Researcher: The binder covers a mostly helical surface of an AraC family transcriptional regulator from Pseudomonadota, where exposed aromatic side chains lie beside a polar loop. The starting design is a 64-residue minibinder.

Target, possibly one domain of the protein: MKNDSEIGLHCPDRRVVNAVGLMRQRTFEPGSIASIAQAIGTTERELTRLFRKHLRVAPLQYWRGMRLNTAKWMVVNSDRSITQIAYECGFTDSSHLIHWFKREYNVTPSKLRRLQSDFGVH

Starting binder: MTREEKKKQLRKFVEPNSPELTEESLSYFKRQFKSLNKKNKEILLEVLKEGGEEFSELLKVVEQ

Predicted starting complex, target first:
Amino acid sequence: MKNDSEIGLHCPDRRVVNAVGLMRQRTFEPGSIASIAQAIGTTERELTRLFRKHLRVAPLQYWRGMRLNTAKWMVVNSDRSITQIAYECGFTDSSHLIHWFKREYNVTPSKLRRLQSDFGVH
Amino acid sequence: MTREEKKKQLRKFVEPNSPELTEESLSYFKRQFKSLNKKNKEILLEVLKEGGEEFSELLKVVEQ
């Protein structure tokens, strides 16, 4: 049972669960994998090993996916500008968000918003 | 999209969040709710109320 990457993680390793919880808590600000590892009392190397073992991705890739999911929510469901969404989700600027968003979803934030924004179809 | 289509979309988001109601996940959910525009807040509130006991903790945190 895989939920959204941010919620409902089923993993037997408590350090992975704790790291994901901290990533979710800190989604709305810039941050480093080193700081996550430090906060849960492990090294970045060990955190990377655990994430690859249990989640099959590096911690940075996982956290970026989480931030992109959060950004997509705001793109689809809010009136916030793409620039505001980028800052709120911990990206350096709108270009940074747009780059990774396109790679993840194969569409720009602005285009996705246009496709999803209208209650009246036709 | 139609209102009903949006409602189904928002329901899918909430359903994955329900099984693990930690203080962290509730705080994240509250933040996500606050980001919604006015009409989508109204729709999500409707979803939460329709879910009864299953969504009661989620409804509680957004009504604070």
């Amino acid at each position: 049972m895989k939920n959204d990457s941010e919620i409902g993680l089923h993993c037997p390793d408590r350090r992975v669960v704790n790291a994901v919880g901290l990533m979710r808590q800190r989604t709305f600000e810039p941050g480093s994998i080193a700081s996550i590892a430090q906060a849960i009392g492990t090294t970045e190397r060990e955190l990377t090993r655990l994430f690859r073992k249990h989640l099959r991705v590096a911690p940075l890739q996982y956290w970026r996916g989480m931030r992109l999911n959060t950004a997509k929510w705001m793109v689809v469901n809010s009136d916030r500008s793409i620039t505001q969404i980028a800052y709120e989700c911990g990206f350096t600027d709108s270009s940074h968000l747009i780059h990774w968003f396109k790679r993840e979803y194969n569409v720009t934030p602005s285009k996705l918003r246009r496709l999803q924004s209208d209650f009246g179809v036709h | 999209m139609t209102r009903e289509e949006k409602k189904k979309q928002l329901r899918k988001f909430v359903e994955p969040n329900s099984p693990e109601l930690t203080e962290e996940s509730l705080s994240y959910f509250k933040r996500q709710f606050k980001s919604l525009n006015k009409k989508n807040k109204e729709i999500l509130l409707e979803v939460l109320k329709e879910g009864g006991e299953e969504f009661s903790e989620l409804l509680k945190v957004v009504e604070q």

Modeller: All structures and outcomes here are computed predictions, with no assay behind them. The binder's second helix lies across the target's F28, T70, W73 and M74, and the loop after it meets the target's N77 and D79. The first and third helices reach toward the target's F119. Each candidate is built on the reference, the best design so far, and compared with it.

Researcher: The first candidate is M1R+S35H+N37H. Binder M1 makes a backbone hydrogen bond with target D118. S35 hydrogen-bonds to target W73 and rests against M74, while N37 bonds to the target's N77 backbone and to D79. What happens?

Modeller: The combination is predicted to weaken binding greatly, and no reliable pose emerges. Histidine rings may crowd sites that hold small polar residues, but the three mutations cannot be separated.

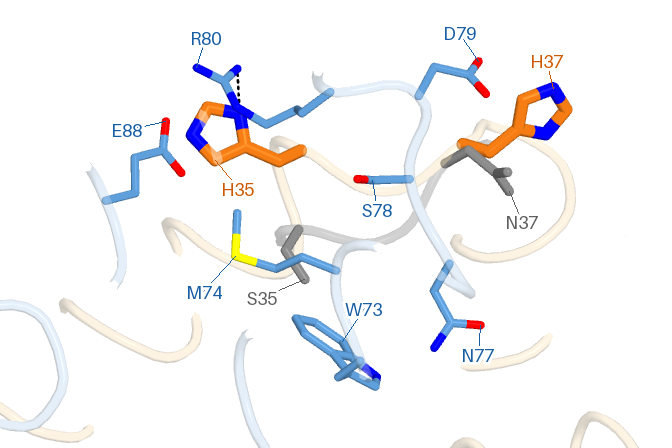
Binder N37H and S35H near target W73, M74, N77 and D79, with old side chains in gray, new ones in orange and target residues in blue. Dashes in these pictures mark polar contacts in a single prediction; the text goes by what most predictions agree on, which may be fewer bonds.

Researcher: What about R3F+K6H+Y28F? Binder R3 has no lasting contact, and K6 hydrogen-bonds to target N77 and touches F119. Binder Y28 lies against the target's R24, F28 and T70, with a hydrogen bond to T70.

Modeller: These are predicted to destabilize the complex severely, leaving its arrangement uncertain. Phenylalanine lacks tyrosine's hydroxyl and histidine lacks lysine's reach, so lost hydrogen bonds are a plausible cause.

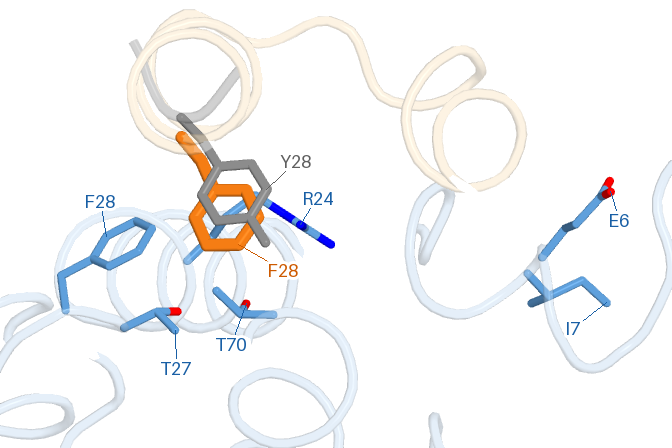
Binder Y28F with target R24, T27, F28 and T70.

Researcher: L44R changes a residue in the binder's third helix that makes no regular contact with the target.

Modeller: It is predicted to weaken binding sharply, with no dependable pose. The contacts do not explain this. The leucine may help hold the binder's helices together, a job that suits a charged arginine poorly.

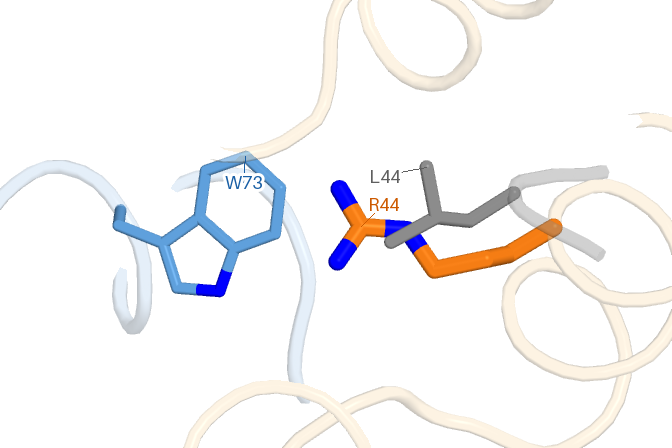
Binder L44R with target W73.

Researcher: And Q32M? This glutamine in the binder's second helix sits against target W73 and forms a backbone hydrogen bond to it.

Modeller: This mutation is predicted to stabilize the complex, and the candidate becomes the reference. The pose shifts, and M32 keeps both interactions with W73 while also packing against target T70. Methionine is about as long as glutamine but nonpolar, so it probably fits between the indole ring and the threonine without the cost of burying an amide.

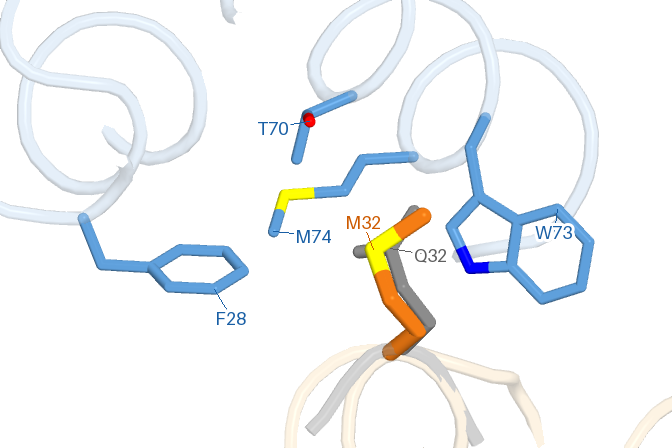
Binder Q32M among target F28, T70, W73 and M74.

Researcher: With M32 in place, consider L10F+E24F+R31N. Binder L10 touches target W73, E24 touches target Q25, and R31 lies on target F28.

Modeller: The set is predicted to weaken binding substantially. In a shifted pose, F10 contacts target W73 and N77, binder F24 has no steady partner, and N31 still meets target F28. The extra contact at position 10 evidently does not make up for whatever the set costs.

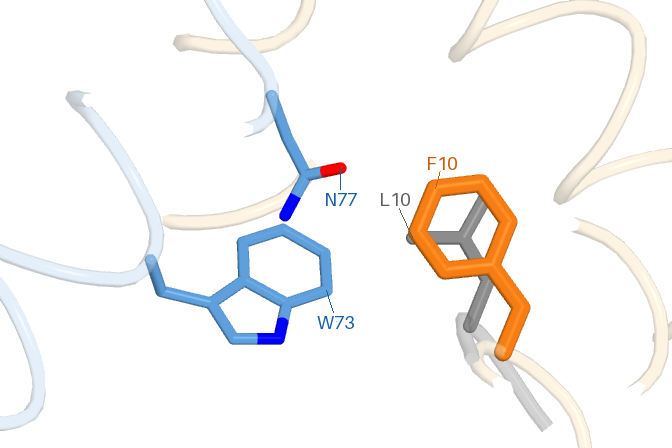
Binder L10F beside target W73 and N77.

Researcher: How does K6L+F13R+N37L fare? Binder K6 hydrogen-bonds to target N77, F13 packs against W73, and N37 engages N77 and D79.

Modeller: It is predicted to destabilize the complex heavily, and the binder cannot be placed with confidence. Two polar side chains lose their ability to hydrogen-bond, and an aromatic partner of the tryptophan becomes charged. Any of these could be responsible.

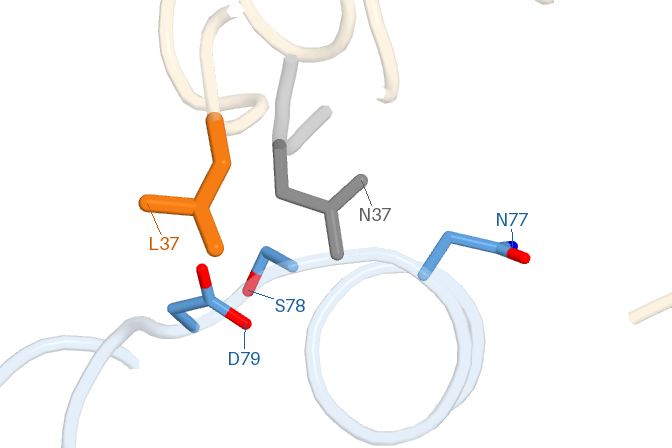
Binder N37L, laid onto the earlier design's pose, with target N77, S78 and D79.

Researcher: Next is L10K+Y28D+N37D. Binder L10 contacts target W73, and N37 bonds to N77 and D79. Binder Y28 now lies against the target's R24, T27 and F28, still bonded to T70.

Modeller: This candidate is predicted to weaken binding markedly and has no trustworthy pose. Aspartate cannot cover the surface a tyrosine does, and at position 37 it would bring a negative charge close to target D79. Both are reasonable suspects, as is the charge at position 10.

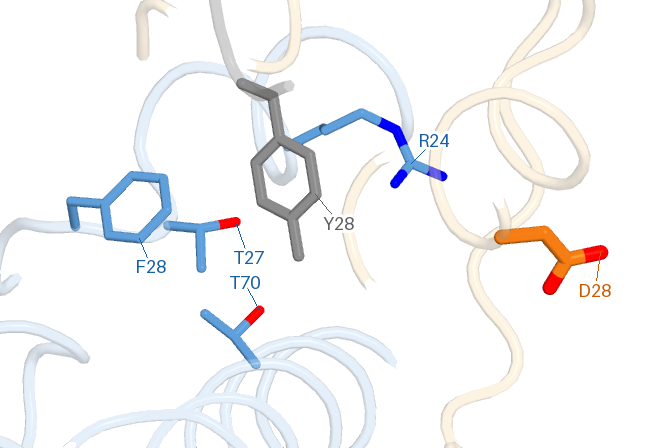
Binder Y28D, laid onto the earlier design's pose, with target R24, T27, F28 and T70.

Researcher: What does R31N do alone, replacing the arginine that lies on target F28?

Modeller: Even alone, it is predicted to destabilize the complex greatly. N31 still touches F28, so the contacts give no clear explanation. A small amide may cover the ring less well, and asparagine is a poor helix former. This mutation could account for much of the loss with L10F+E24F+R31N.

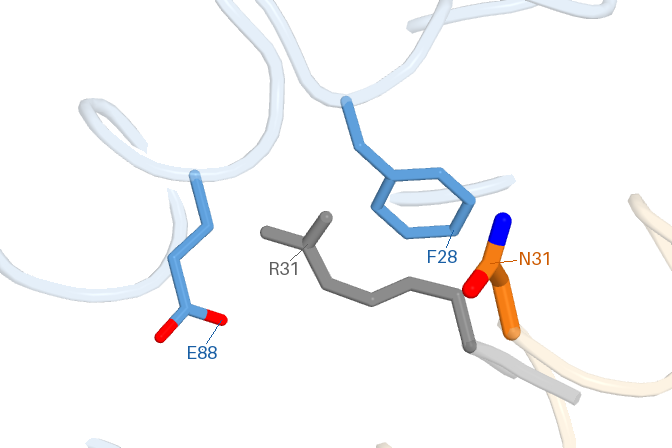
Binder R31N with target F28 and E88.

Researcher: M32P replaces the methionine that packs on target T70 and W73 and has a backbone hydrogen bond to W73.

Modeller: Proline is predicted to weaken binding by a wide margin. It retains those contacts, and binder S35 gains one with target R80. However, the hydrogen bonds from binder Y28 to target T70 and from S35 to W73 disappear. Proline has no backbone NH, so it probably distorts the helix that positions both residues.

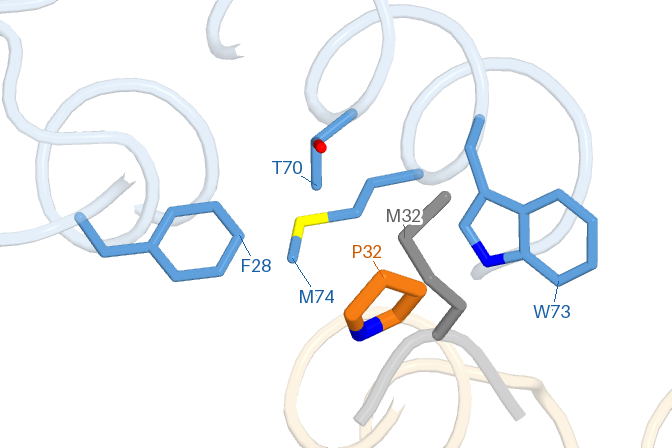
Binder M32P among target F28, T70, W73 and M74.

Researcher: Take R31D+K34Q+N37R. Binder R31 rests on target F28, K34 only grazes target R80, and N37 bonds to N77 and D79.

Modeller: Together they are predicted to destabilize the complex strongly. D31 and Q34 keep the same partners. R37 keeps the backbone bond with target N77, adds hydrogen bonds to the V76 and S78 backbones and forms a salt bridge with D79, but it also approaches the positive target R113. That repulsion may matter, as may the short aspartate at 31, which resembles the unfavorable asparagine.

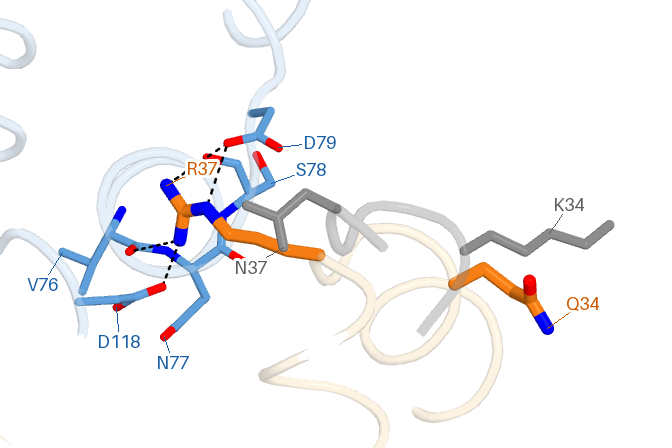
Binder N37R and K34Q with target V76, N77, S78, D79 and D118.

Researcher: What about L10F+E24D+L36R? Binder L10 contacts target W73, E24 contacts Q25, and the loop residue L36 nestles against W73 and N77.

Modeller: The trio is predicted to weaken binding drastically, with no convincing pose. Arginine at 36 may force a charge into a site suited to nonpolar packing, though the other mutations could contribute.

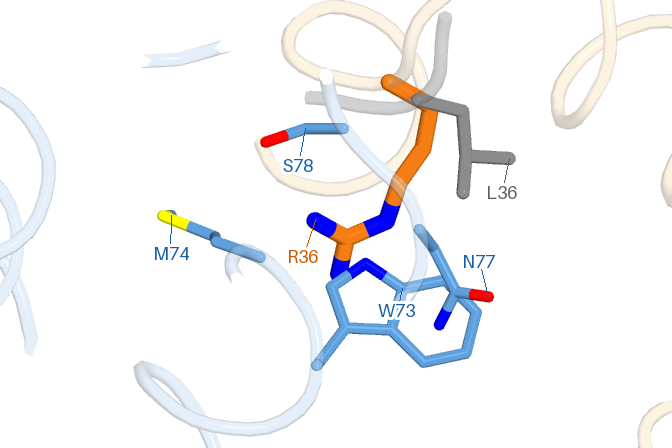
Binder L36R, laid onto the earlier design's pose, with target W73, M74, N77 and S78.

Researcher: Then there is K34E+S35W+N40Q. Binder K34 brushes target R80, S35 bonds to W73 and touches M74, and N40 hydrogen-bonds to the target's N77 backbone.

Modeller: These are predicted to destabilize the complex severely, and the pose is unresolved. Tryptophan may be too bulky at 35, as histidine may be, and the longer glutamine could misplace the amide that bonds to N77.

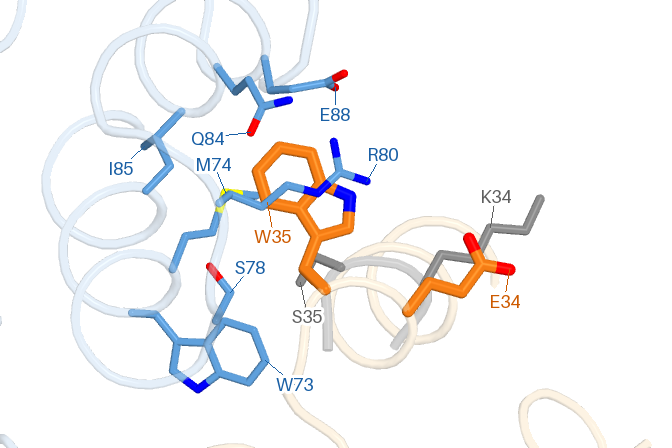
Binder S35W and K34E near target W73, M74, R80 and E88.

Researcher: E5Q removes the charge from a residue in the binder's first helix that just reaches target H122.

Modeller: It is predicted to weaken binding, though less than the other setbacks so far. Q5 has no persistent target contact. So faint an interaction explains little, and the glutamate may instead support its own helix by pairing with nearby lysines.

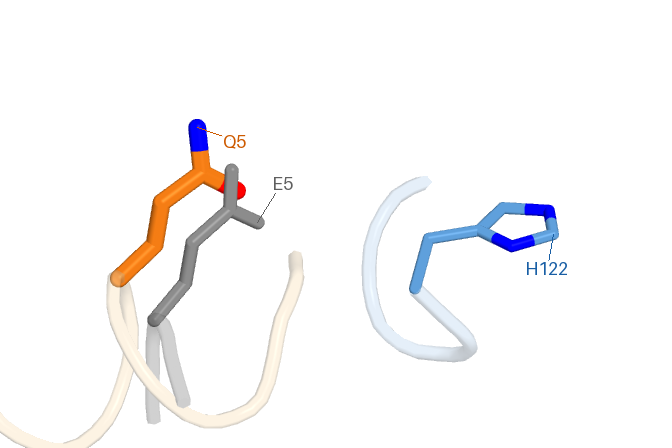
Binder E5Q with target H122.

Researcher: And E5Q+L10A+E24Y? Besides that light touch of binder E5 on target H122, it involves L10 on target W73 and E24 on target Q25.

Modeller: This combination is predicted to destabilize the complex considerably. The binder shifts, with Q5 unpartnered, A10 against target F119 and Y24 against target R24. Binder K6 loses its hydrogen bond to target N77, and M32 and S35 lose theirs to W73. The loss exceeds that of E5Q alone, so the smaller alanine or the bulkier tyrosine probably helps unseat the binder.

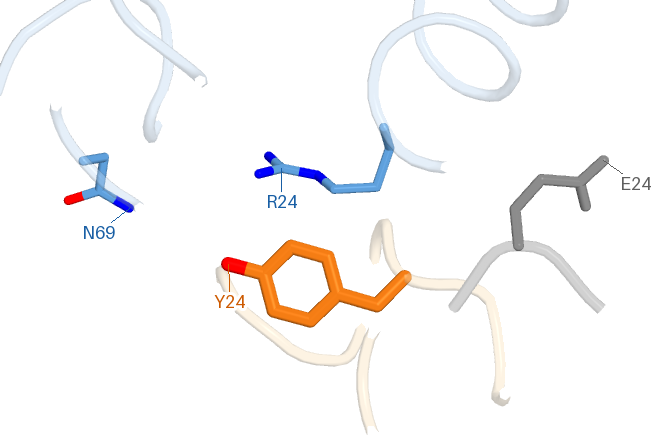
Binder E24Y, with the old binder laid onto the new pose, near target R24 and N69.

Researcher: R31H puts histidine in place of the arginine on target F28.

Modeller: It is predicted to leave binding essentially unchanged, so the reference stays. H31 also lies against F28. Arginine and histidine both offer a broad, flat group to the ring, which may be what the smaller asparagine and aspartate lack. A full positive charge seems unnecessary.

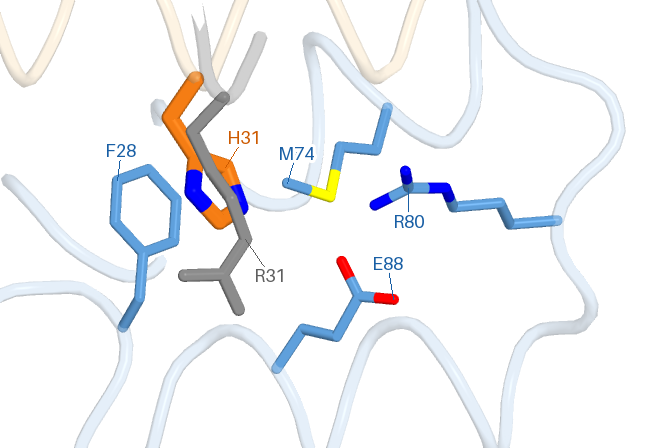
Binder R31H with target F28, M74, R80 and E88.

Researcher: What of P16A+P19K+S35A? Neither binder proline has a regular target contact, while S35 hydrogen-bonds to target W73 and touches M74.

Modeller: The set is predicted to strengthen binding and becomes the new reference. A16 and K19 make no steady contacts either. A35 still packs against M74 without the serine's hydrogen bond, so that bond appears dispensable here. Alanine is small, nonpolar and favors helices, while replacing the prolines may ease the binder's backbone. The gain cannot be assigned to one mutation.

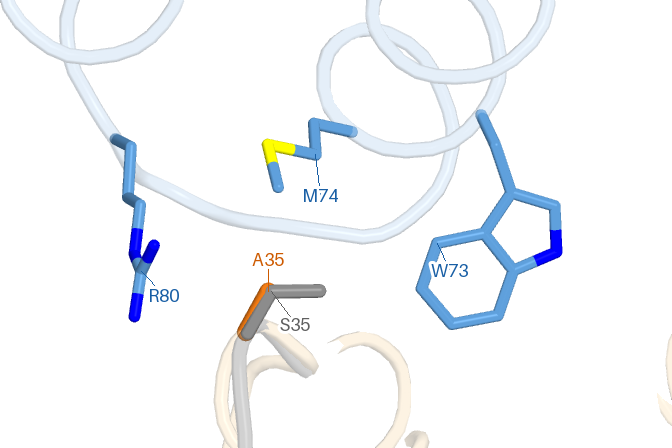
Binder S35A with target W73, M74 and R80.

Researcher: On that reference, K34E reverses the charge of the binder lysine that skims target R80.

Modeller: The complex is predicted to be about as stable as before, and the mutation is not carried forward. E34 still only skims R80, while binder E24 picks up a contact with target G21. The opposite charges probably meet too loosely to help. This also hints that S35W or N40Q drives the loss in the earlier candidate containing K34E.

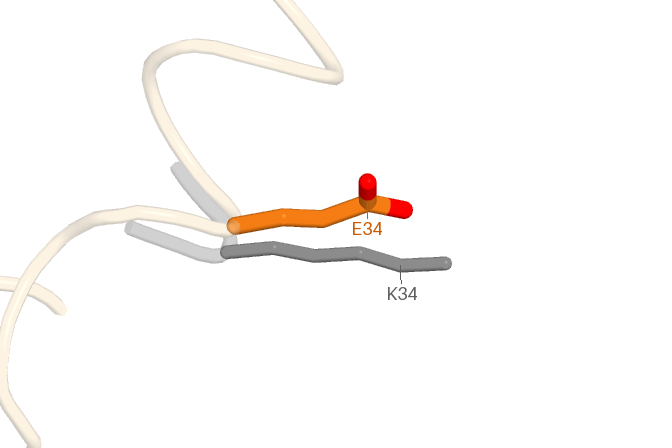
Binder K34E, with no target residue close enough to be drawn.

Researcher: Which design comes out best overall?

Modeller: The one carrying P16A+P19K+Q32M+S35A. It is predicted to strengthen binding greatly relative to the start, and its interface is modelled with confidence.

Final binder: MTREEKKKQLRKFVEANSKELTEESLSYFKRMFKALNKKNKEILLEVLKEGGEEFSELLKVVEQ

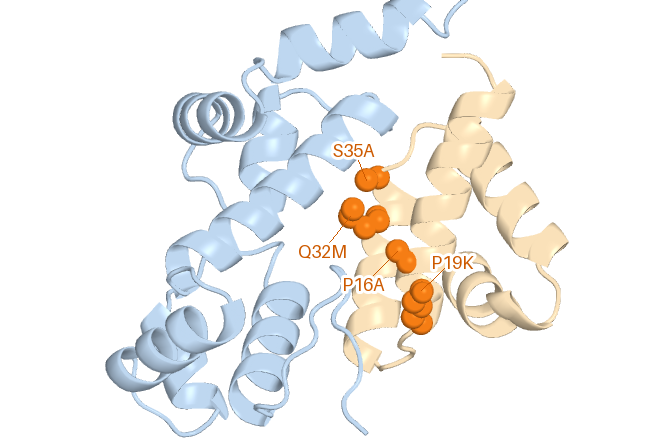
The final complex, with the target in pale blue, the binder in pale orange and side chains that differ from the start as orange spheres.

Researcher: What does this target want from a binder?

Modeller: The predictions favor nonpolar packing around target W73, supplied by binder F13, M32 and L36. Methionine at 32, which also reaches target T70, has the clearest individual support. Target F28 is best covered by binder Y28, which hydrogen-bonds to T70, and by a broad arginine or histidine at 31. A small residue at 35 appears to suit target M74. Around target N77 and D79, the favored design keeps hydrogen-bonding side chains at binder K6, N37 and N40. The preferences at 6, 13, 28, 35, 36, 37 and 40 are less certain, because those positions change only in combinations.

The predictions argue against proline at 32, short polar residues at 31, arginine at 44 and glutamine at 5, and more tentatively against bulky rings at 35. They favor an intact binder fold with well-matched side chains, since extra contacts alone do not ensure stronger predicted binding.